The starting design is a 63-residue minibinder that lays two helices against a GNAT family acetyltransferase from Desulfovibrio.

Target sequence: MQRVTFSDAGPADWPTLLCLWWRNVRATHGFVAEDYLRAIGAALPGVYLPAMERVRLAWLAAAPHGGTGDERAPGAGHEGLPSGTAAVPNPTGGRRLAGFLGSVGQRVEMLFVEPGLRGRGIGTALLEDFASRHPGIWLDVNEQNTAARAFYARRGFEVVGRSPLDGAGQPYPLLHLRRVRAGNAGTGHVS

Starting binder sequence: DEDDDLEDGDMTEEQRKRRRKRLLRRALKALIARGEAVADSDAALQAMVDVHYPGWTLLNPLN

Here is the predicted structure of the unmutated complex.
Amino acid sequence: MQRVTFSDAGPADWPTLLCLWWRNVRATHGFVAEDYLRAIGAALPGVYLPAMERVRLAWLAAAPHGGTGDERAPGAGHEGLPSGTAAVPNPTGGRRLAGFLGSVGQRVEMLFVEPGLRGRGIGTALLEDFASRHPGIWLDVNEQNTAARAFYARRGFEVVGRSPLDGAGQPYPLLHLRRVRAGNAGTGHVS
Amino acid sequence: DEDDDLEDGDMTEEQRKRRRKRLLRRALKALIARGEAVADSDAALQAMVDVHYPGWTLLNPLN
């Protein structure tokens, strides 16, 4: 597996994470009304990301590049990508942002992986990094998000409840998931 | 404050909602203190919490 490295995000990262968030939700959440997604995105850098106790970034080694990293990002503060993916603030000198996890206490509030990098263990790496610091993990996932549900089920999450409406009262049911520490659970298999 | 001592597994859905709103309120107060958001009263701050809470409940299901 390509090695995943981690760092903690700060406010300077919010625009980059917003762009990654948009790429993710456009690929996976066609069941959610567009104006609802737009309202969430509008608040992401100003409210939701700052509301996290921690935002953890996952990085991969950069693909081969043309050696032009520092002159390709003259401006800061750009929202959206005016000319495709090349405008993302990208440490092309050494690594590529692959995903992030936002948390409060034992809850995973956000987990997003670059759509083109899914299936490479990045989401698992973020979850295991978080789990190494917490005895148990809680999160909610839309019932309609079948890919995310399968991902969490394979990582030992159990459904422990269901809300038929989301927090906005919209008809997007939420499953409540919990995971006990997987490493510790392995020691309990022997009876 | 008493709700802050409960583990997630012991909370009713309403207790979980109240705790998450209090966490969002704390985060917004910190932003206001740093000059990164504006609320001139407790009522304005509560309105910001209530406006943004629904969107927060959808962040995780997005993977």

The binder's first helix rests Leu23, Ala27, Leu28 and Leu31 on a nonpolar patch formed by target Val47, Pro50, Ala51 and Val104. Its second helix sets Trp56, Leu58 and Leu59 among target Tyr36, Ile40, Tyr48, Met52 and Met110. Nothing here is measured: the structures are predicted, and each outcome comes from comparing computed interfaces. Every mutant is made from, and judged against, the best design so far, called the template.

E13P is predicted to boost binding. In the first helix, binder Glu13 hydrogen-bonds to target Ser163, whereas proline only brushes Arg162 and Ser163. That alone hardly explains a gain, but proline may suit the start of a helix, and far along the chain binder Leu62 acquires a backbone hydrogen bond to target Leu111. This mutant becomes the template.

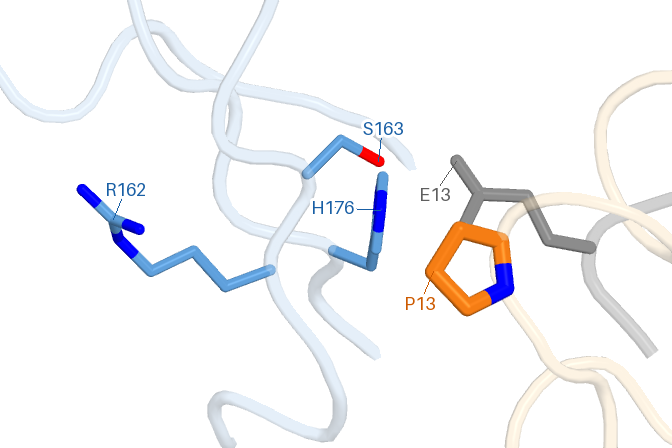
E13P beside target Arg162, Ser163 and His176, with the old side chain in gray, the new one in orange and target residues in blue. Each close-up shows one of several predicted models, with close polar atoms joined by dashes; the text goes by what most predictions agree on, which may be fewer bonds.

With R16Q, predicted affinity rises. Binder Arg16 holds its positive charge close to target Arg107, while neutral glutamine rests against that same arginine. Relief of charge repulsion is the likely benefit, and Gln16 joins Pro13 in the template.

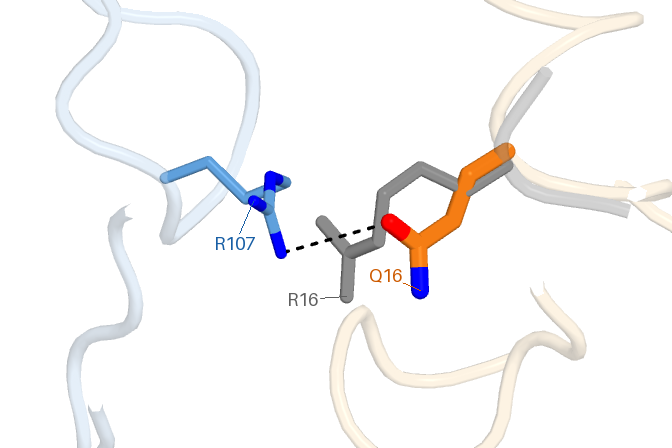
R16Q next to target Arg107, with the old binder laid onto the new pose.

The pair Y53N and G55V underperforms badly in silico. In the second helix, binder Val55 leans on target Ile40 and Tyr48, which glycine only grazes, but Asn53 loses the tyrosine's light touch on target Gly167. The binder shifts, and its Trp56 parts from target Tyr48. Either substitution could be responsible, and neither is kept.

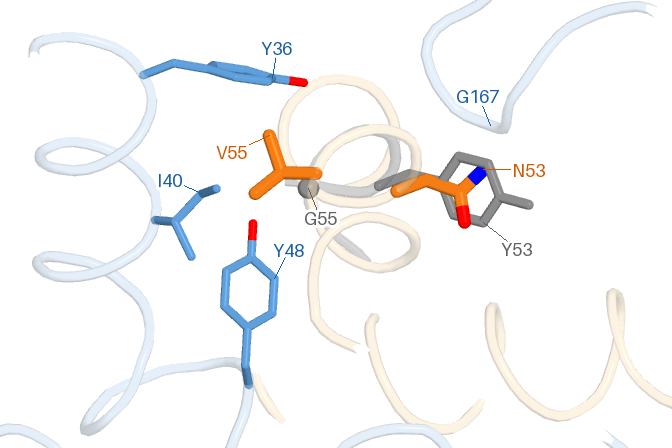
Y53N and G55V with target Tyr36, Ile40, Tyr48 and Gly167.

L62N is predicted to bind far more weakly. Leu62, in the binder's tail, lies loosely near target Thr28, His29 and Ala148. Asparagine trades these neighbors for a faint contact with target Leu111, the pose moves, and binder Asn63 leaves target Phe112. The leucine may help position the tail, and it stays.

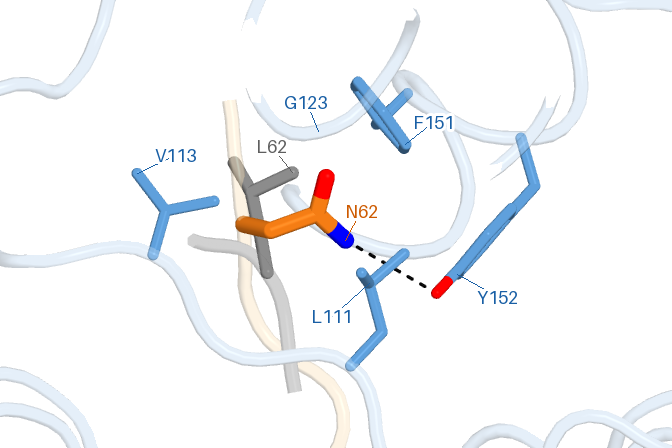
L62N near target Leu111, Val113 and Tyr152, with the old binder laid onto the new pose.

Y53K sends predicted affinity sharply down. Binder Tyr53 only skims target Gly167, yet with lysine there the binder cannot be placed reliably. So slight a contact does not explain the loss; perhaps the ring supports the binder's own fold, which would also fit the mutant containing Y53N.

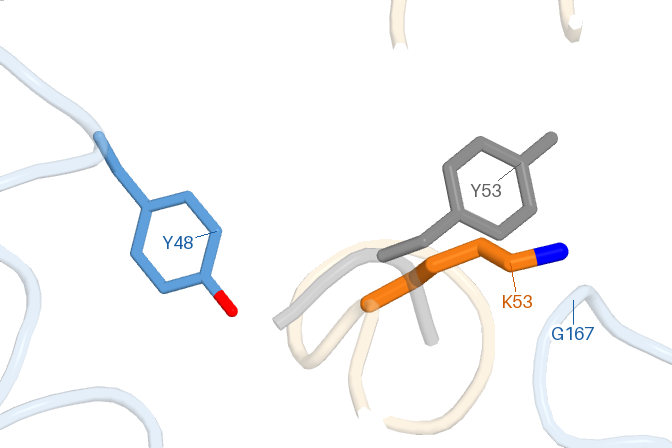
Y53K laid onto the template's pose, near target Tyr48 and Gly167.

A27F is predicted to diminish binding greatly. Binder Ala27 sits snugly against target Val47, Pro50 and Ala51, and the phenylalanine mutant has no dependable docking position. A large, rigid ring probably needs more room than this patch offers.

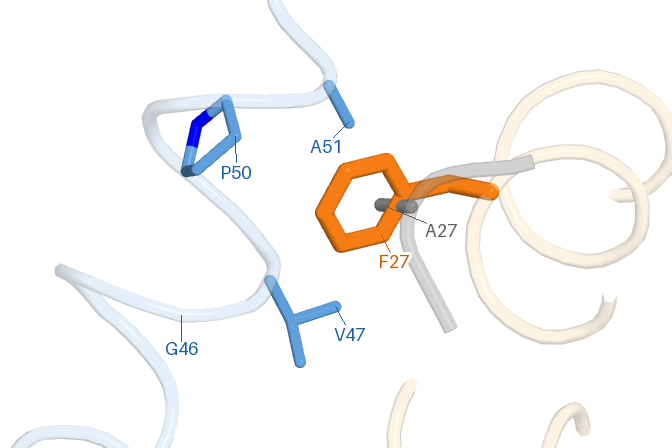
A27F facing target Gly46, Val47, Pro50 and Ala51.

Together, P61A and L62Q leave predicted binding about the same. Binder Ala61 grazes target Asp140 where proline grazes Leu111 and Asn145, and binder Gln62 turns a loose contact with target His29 into a hydrogen bond. Glutamine's extra reach may explain why this pair fares better than L62N, though P61A clouds the comparison. The template is unchanged.

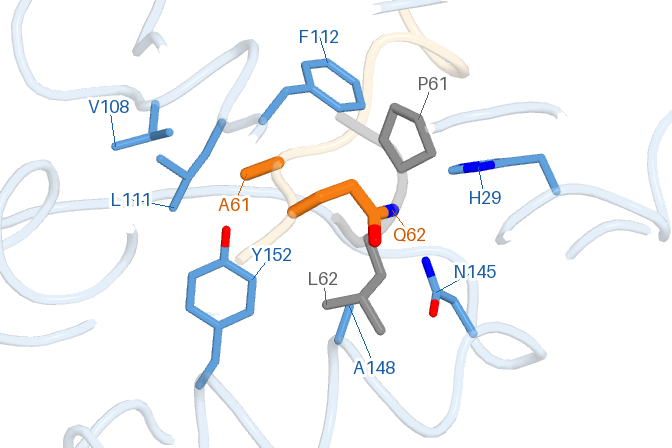
P61A and L62Q among target His29, Leu111, Phe112 and Asn145.

The W56R mutant underperforms by a wide margin in silico. Binder Trp56 nestles among target Tyr48, Ala51, Met52 and Val104 while hydrogen-bonding to Glu109. With arginine, no convincing complex emerges. Although it could in principle pair with the glutamate, it is presumably a poor replacement for a broad aromatic ring in a mostly hydrophobic pocket.

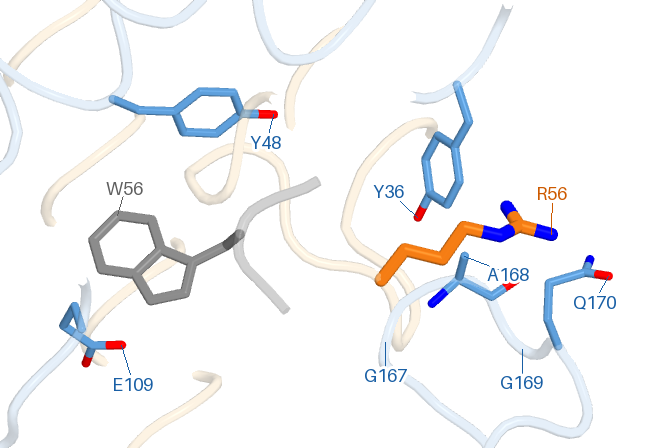
W56R laid onto the template's pose, with target Tyr36, Tyr48 and Glu109.

Combining H52N with L62E makes predicted affinity fall steeply. In the template, binder His52 contacts target Val47 and Tyr48, with a backbone hydrogen bond to the latter, and binder Leu62 lies near target His29. The mutant's placement is uncertain, so the cost of losing the histidine ring cannot be separated from that of charging the tail.

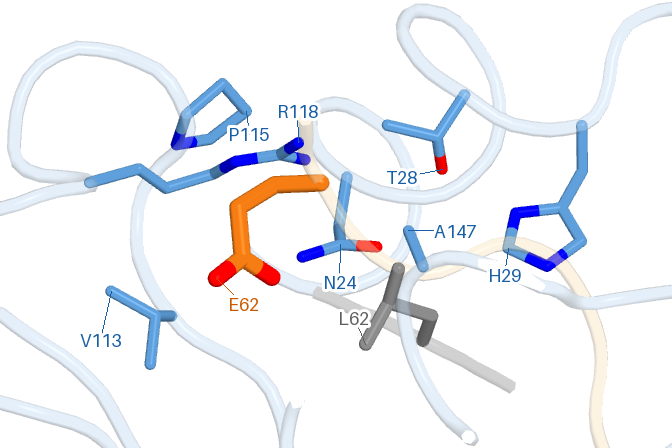
L62E laid onto the template's pose, near target Thr28, His29 and Arg118.

A mutant carrying A27K and L59F is predicted to bind much more weakly. Binder Ala27 faces the target patch around Ala51, and binder Leu59 fits against target Tyr48 and Met110. Once both are enlarged, the binder finds no reliable seat. A charge on a nonpolar surface, a crowded ring, or both could be the cause.

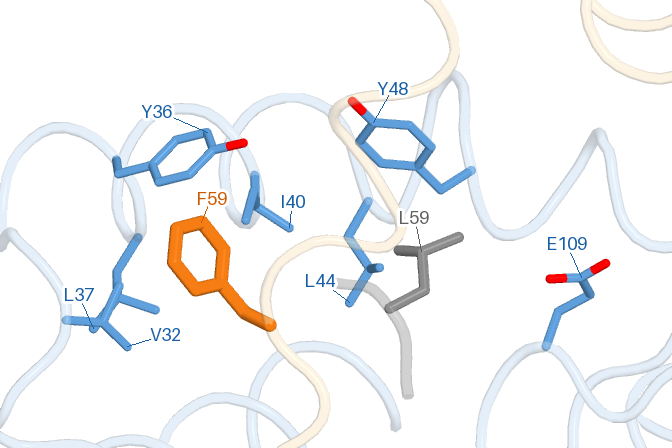
L59F laid onto the template's pose, with target Tyr36, Ile40, Leu44 and Tyr48.

G55L with N60K outperforms the template in silico. Where binder Gly55 scarcely reaches the target, leucine settles against Tyr36, Ala39 and Ile40. Binder Asn60 only brushes target Glu109 and Asp140, but lysine extends to hydrogen-bond with Asn142 and lie along Leu174. Both substitutions appear to fill underused space, and neither can claim the gain alone. Both are carried forward alongside Pro13 and Gln16.

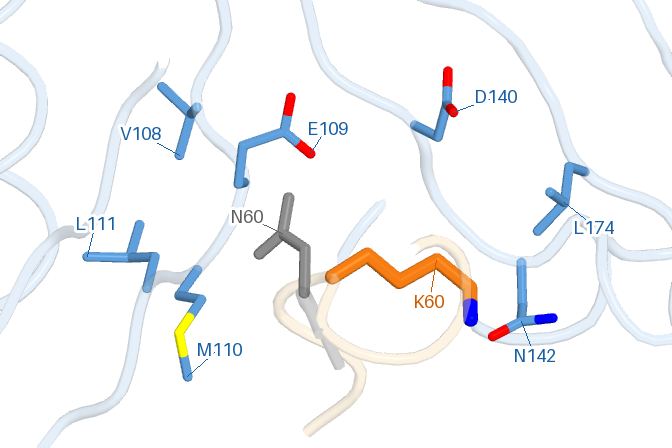
N60K with target Glu109, Asp140, Asn142 and Leu174.

D1E plus T57I is predicted to diminish binding severely. Binder residue 1 has no lasting contact with the target in either form. Binder Ile57 keeps threonine's contact with target Gly167 and adds Leu174, but binder Leu55 loses target Tyr36. That makes position 57 the likelier culprit, without proving it.

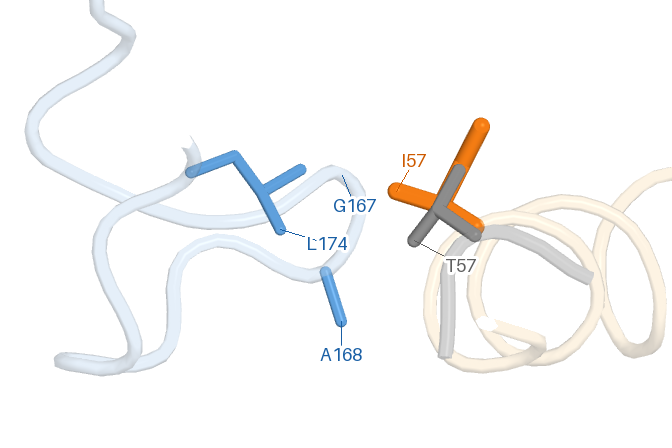
T57I beside target Gly167, Ala168 and Leu174.

A27I performs about as well as the template in silico. Binder Ala27 touches target Ala51 in this template, and isoleucine reaches Val47 and Pro50 as well. The site seems to accept a branched aliphatic group more readily than phenylalanine's ring, but the added contact brings no clear benefit, so alanine stays.

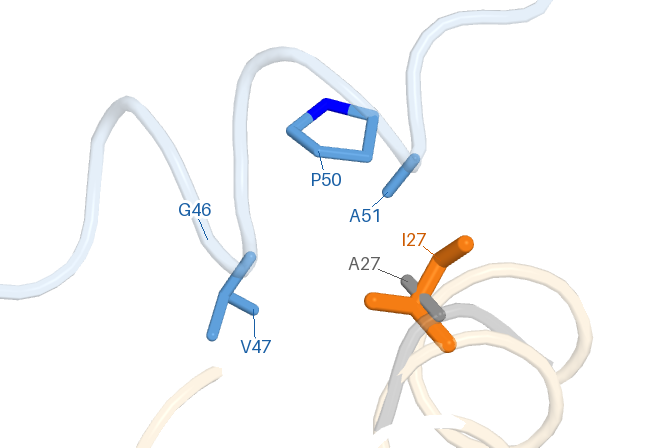
A27I facing target Gly46, Val47, Pro50 and Ala51.

With L31S, predicted affinity holds roughly steady. Binder Leu31 rests on target Gly46, which serine hardly reaches, while binder Arg34 gains a hydrogen bond to that glycine's backbone. Either the leucine contributes little or the new bond compensates. The substitution is not adopted.

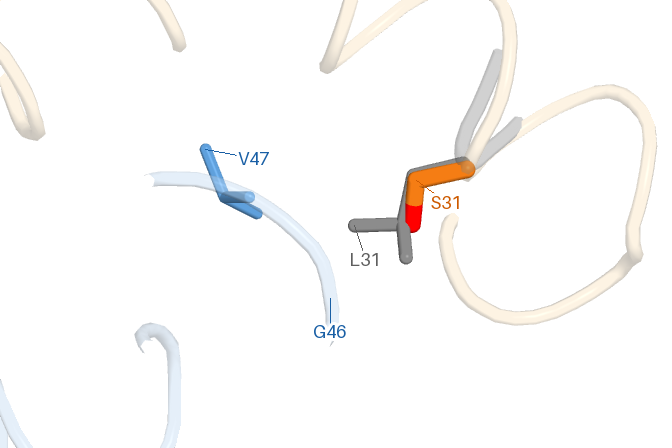
L31S near target Gly46 and Val47.

L59M makes little difference to predicted binding. Binder Met59 preserves leucine's contacts with target Tyr48 and Met110 and adds Ile40, which binder Leu58 gives up. A flexible hydrophobic chain of similar size looks like an even trade, and the template keeps leucine.

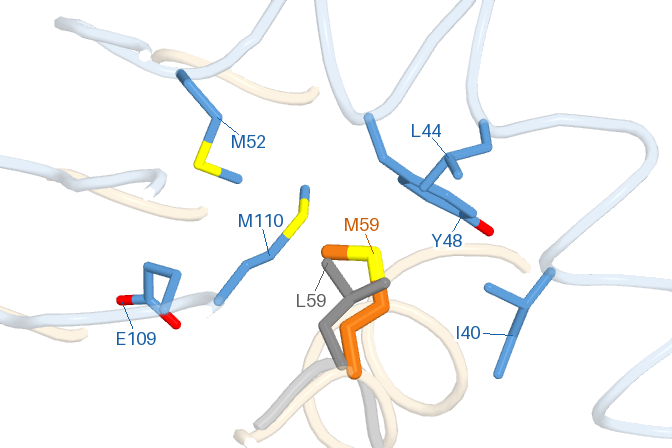
L59M among target Ile40, Tyr48, Met52 and Met110.

Pairing D8N with R20W yields a mutant predicted to bind far more weakly. Binder residue 8 only skims target Gln106 before and after. Binder Arg20, despite sitting near target Arg107, forms a salt bridge with Glu109. Tryptophan replaces that with a hydrogen bond and touches target Met52, while binder Trp56 loses its own hydrogen bond to Glu109 and its contact with Val104. The new ring may be intruding on Trp56's site, though R20W is not tested alone.

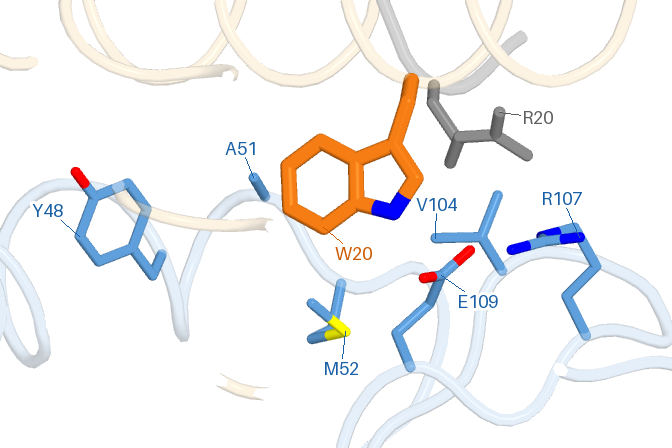
R20W with target Met52, Val104, Arg107 and Glu109.

M11L is about level with the template in silico. Binder Met11, in the loop before the first helix, makes a backbone hydrogen bond to target Gln106, whereas leucine just brushes Gln106 and Trp138. That bond appears dispensable, but with nothing gained, methionine remains.

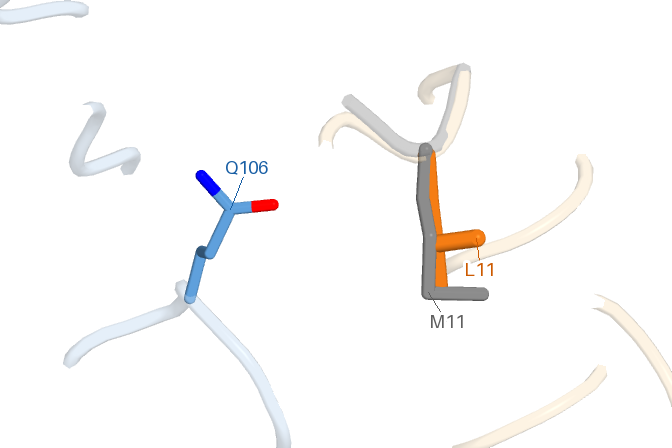
M11L next to target Gln106.

The best design overall carries E13P, R16Q, G55L and N60K, and is predicted to bind far more tightly than the start, with a confidently modelled interface.

Its sequence: DEDDDLEDGDMTPEQQKRRRKRLLRRALKALIARGEAVADSDAALQAMVDVHYPLWTLLKPLN

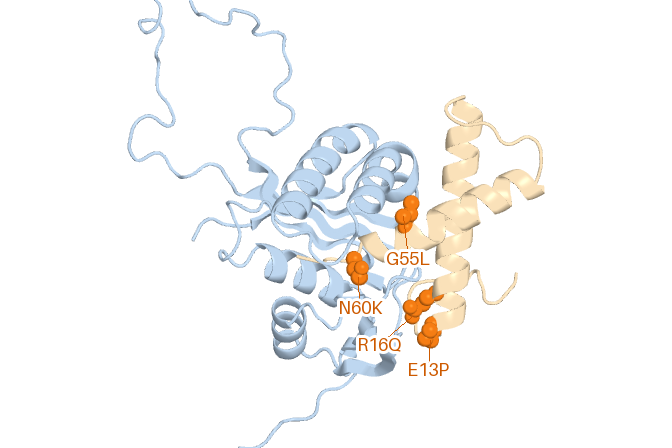
The whole final complex, with the target in pale blue, the binder in pale orange and side chains that differ from the start as orange spheres.

Against this target, the predictions favor a hydrophobic second helix built around binder Trp56, which fills the pocket by target Tyr48 and Met52 and hydrogen-bonds to Glu109. Binder Leu58 and a leucine or methionine at 59 flank it. They also favor the combination of binder Leu55, covering target Tyr36 and Ile40, and binder Lys60, reaching target Asn142. On the first helix, they prefer proline at 13, neutral glutamine at 16 beside target Arg107, and alanine or isoleucine at 27, with Arg20 retained opposite target Glu109. Binder positions 11 and 31 look more forgiving.

The predictions disfavor a bulky ring at binder position 27, a positive side chain in place of Tyr53 or Trp56, and asparagine at 62. Replacing binder Arg20, His52 or Thr57 also calls for caution, although that evidence comes only from paired substitutions.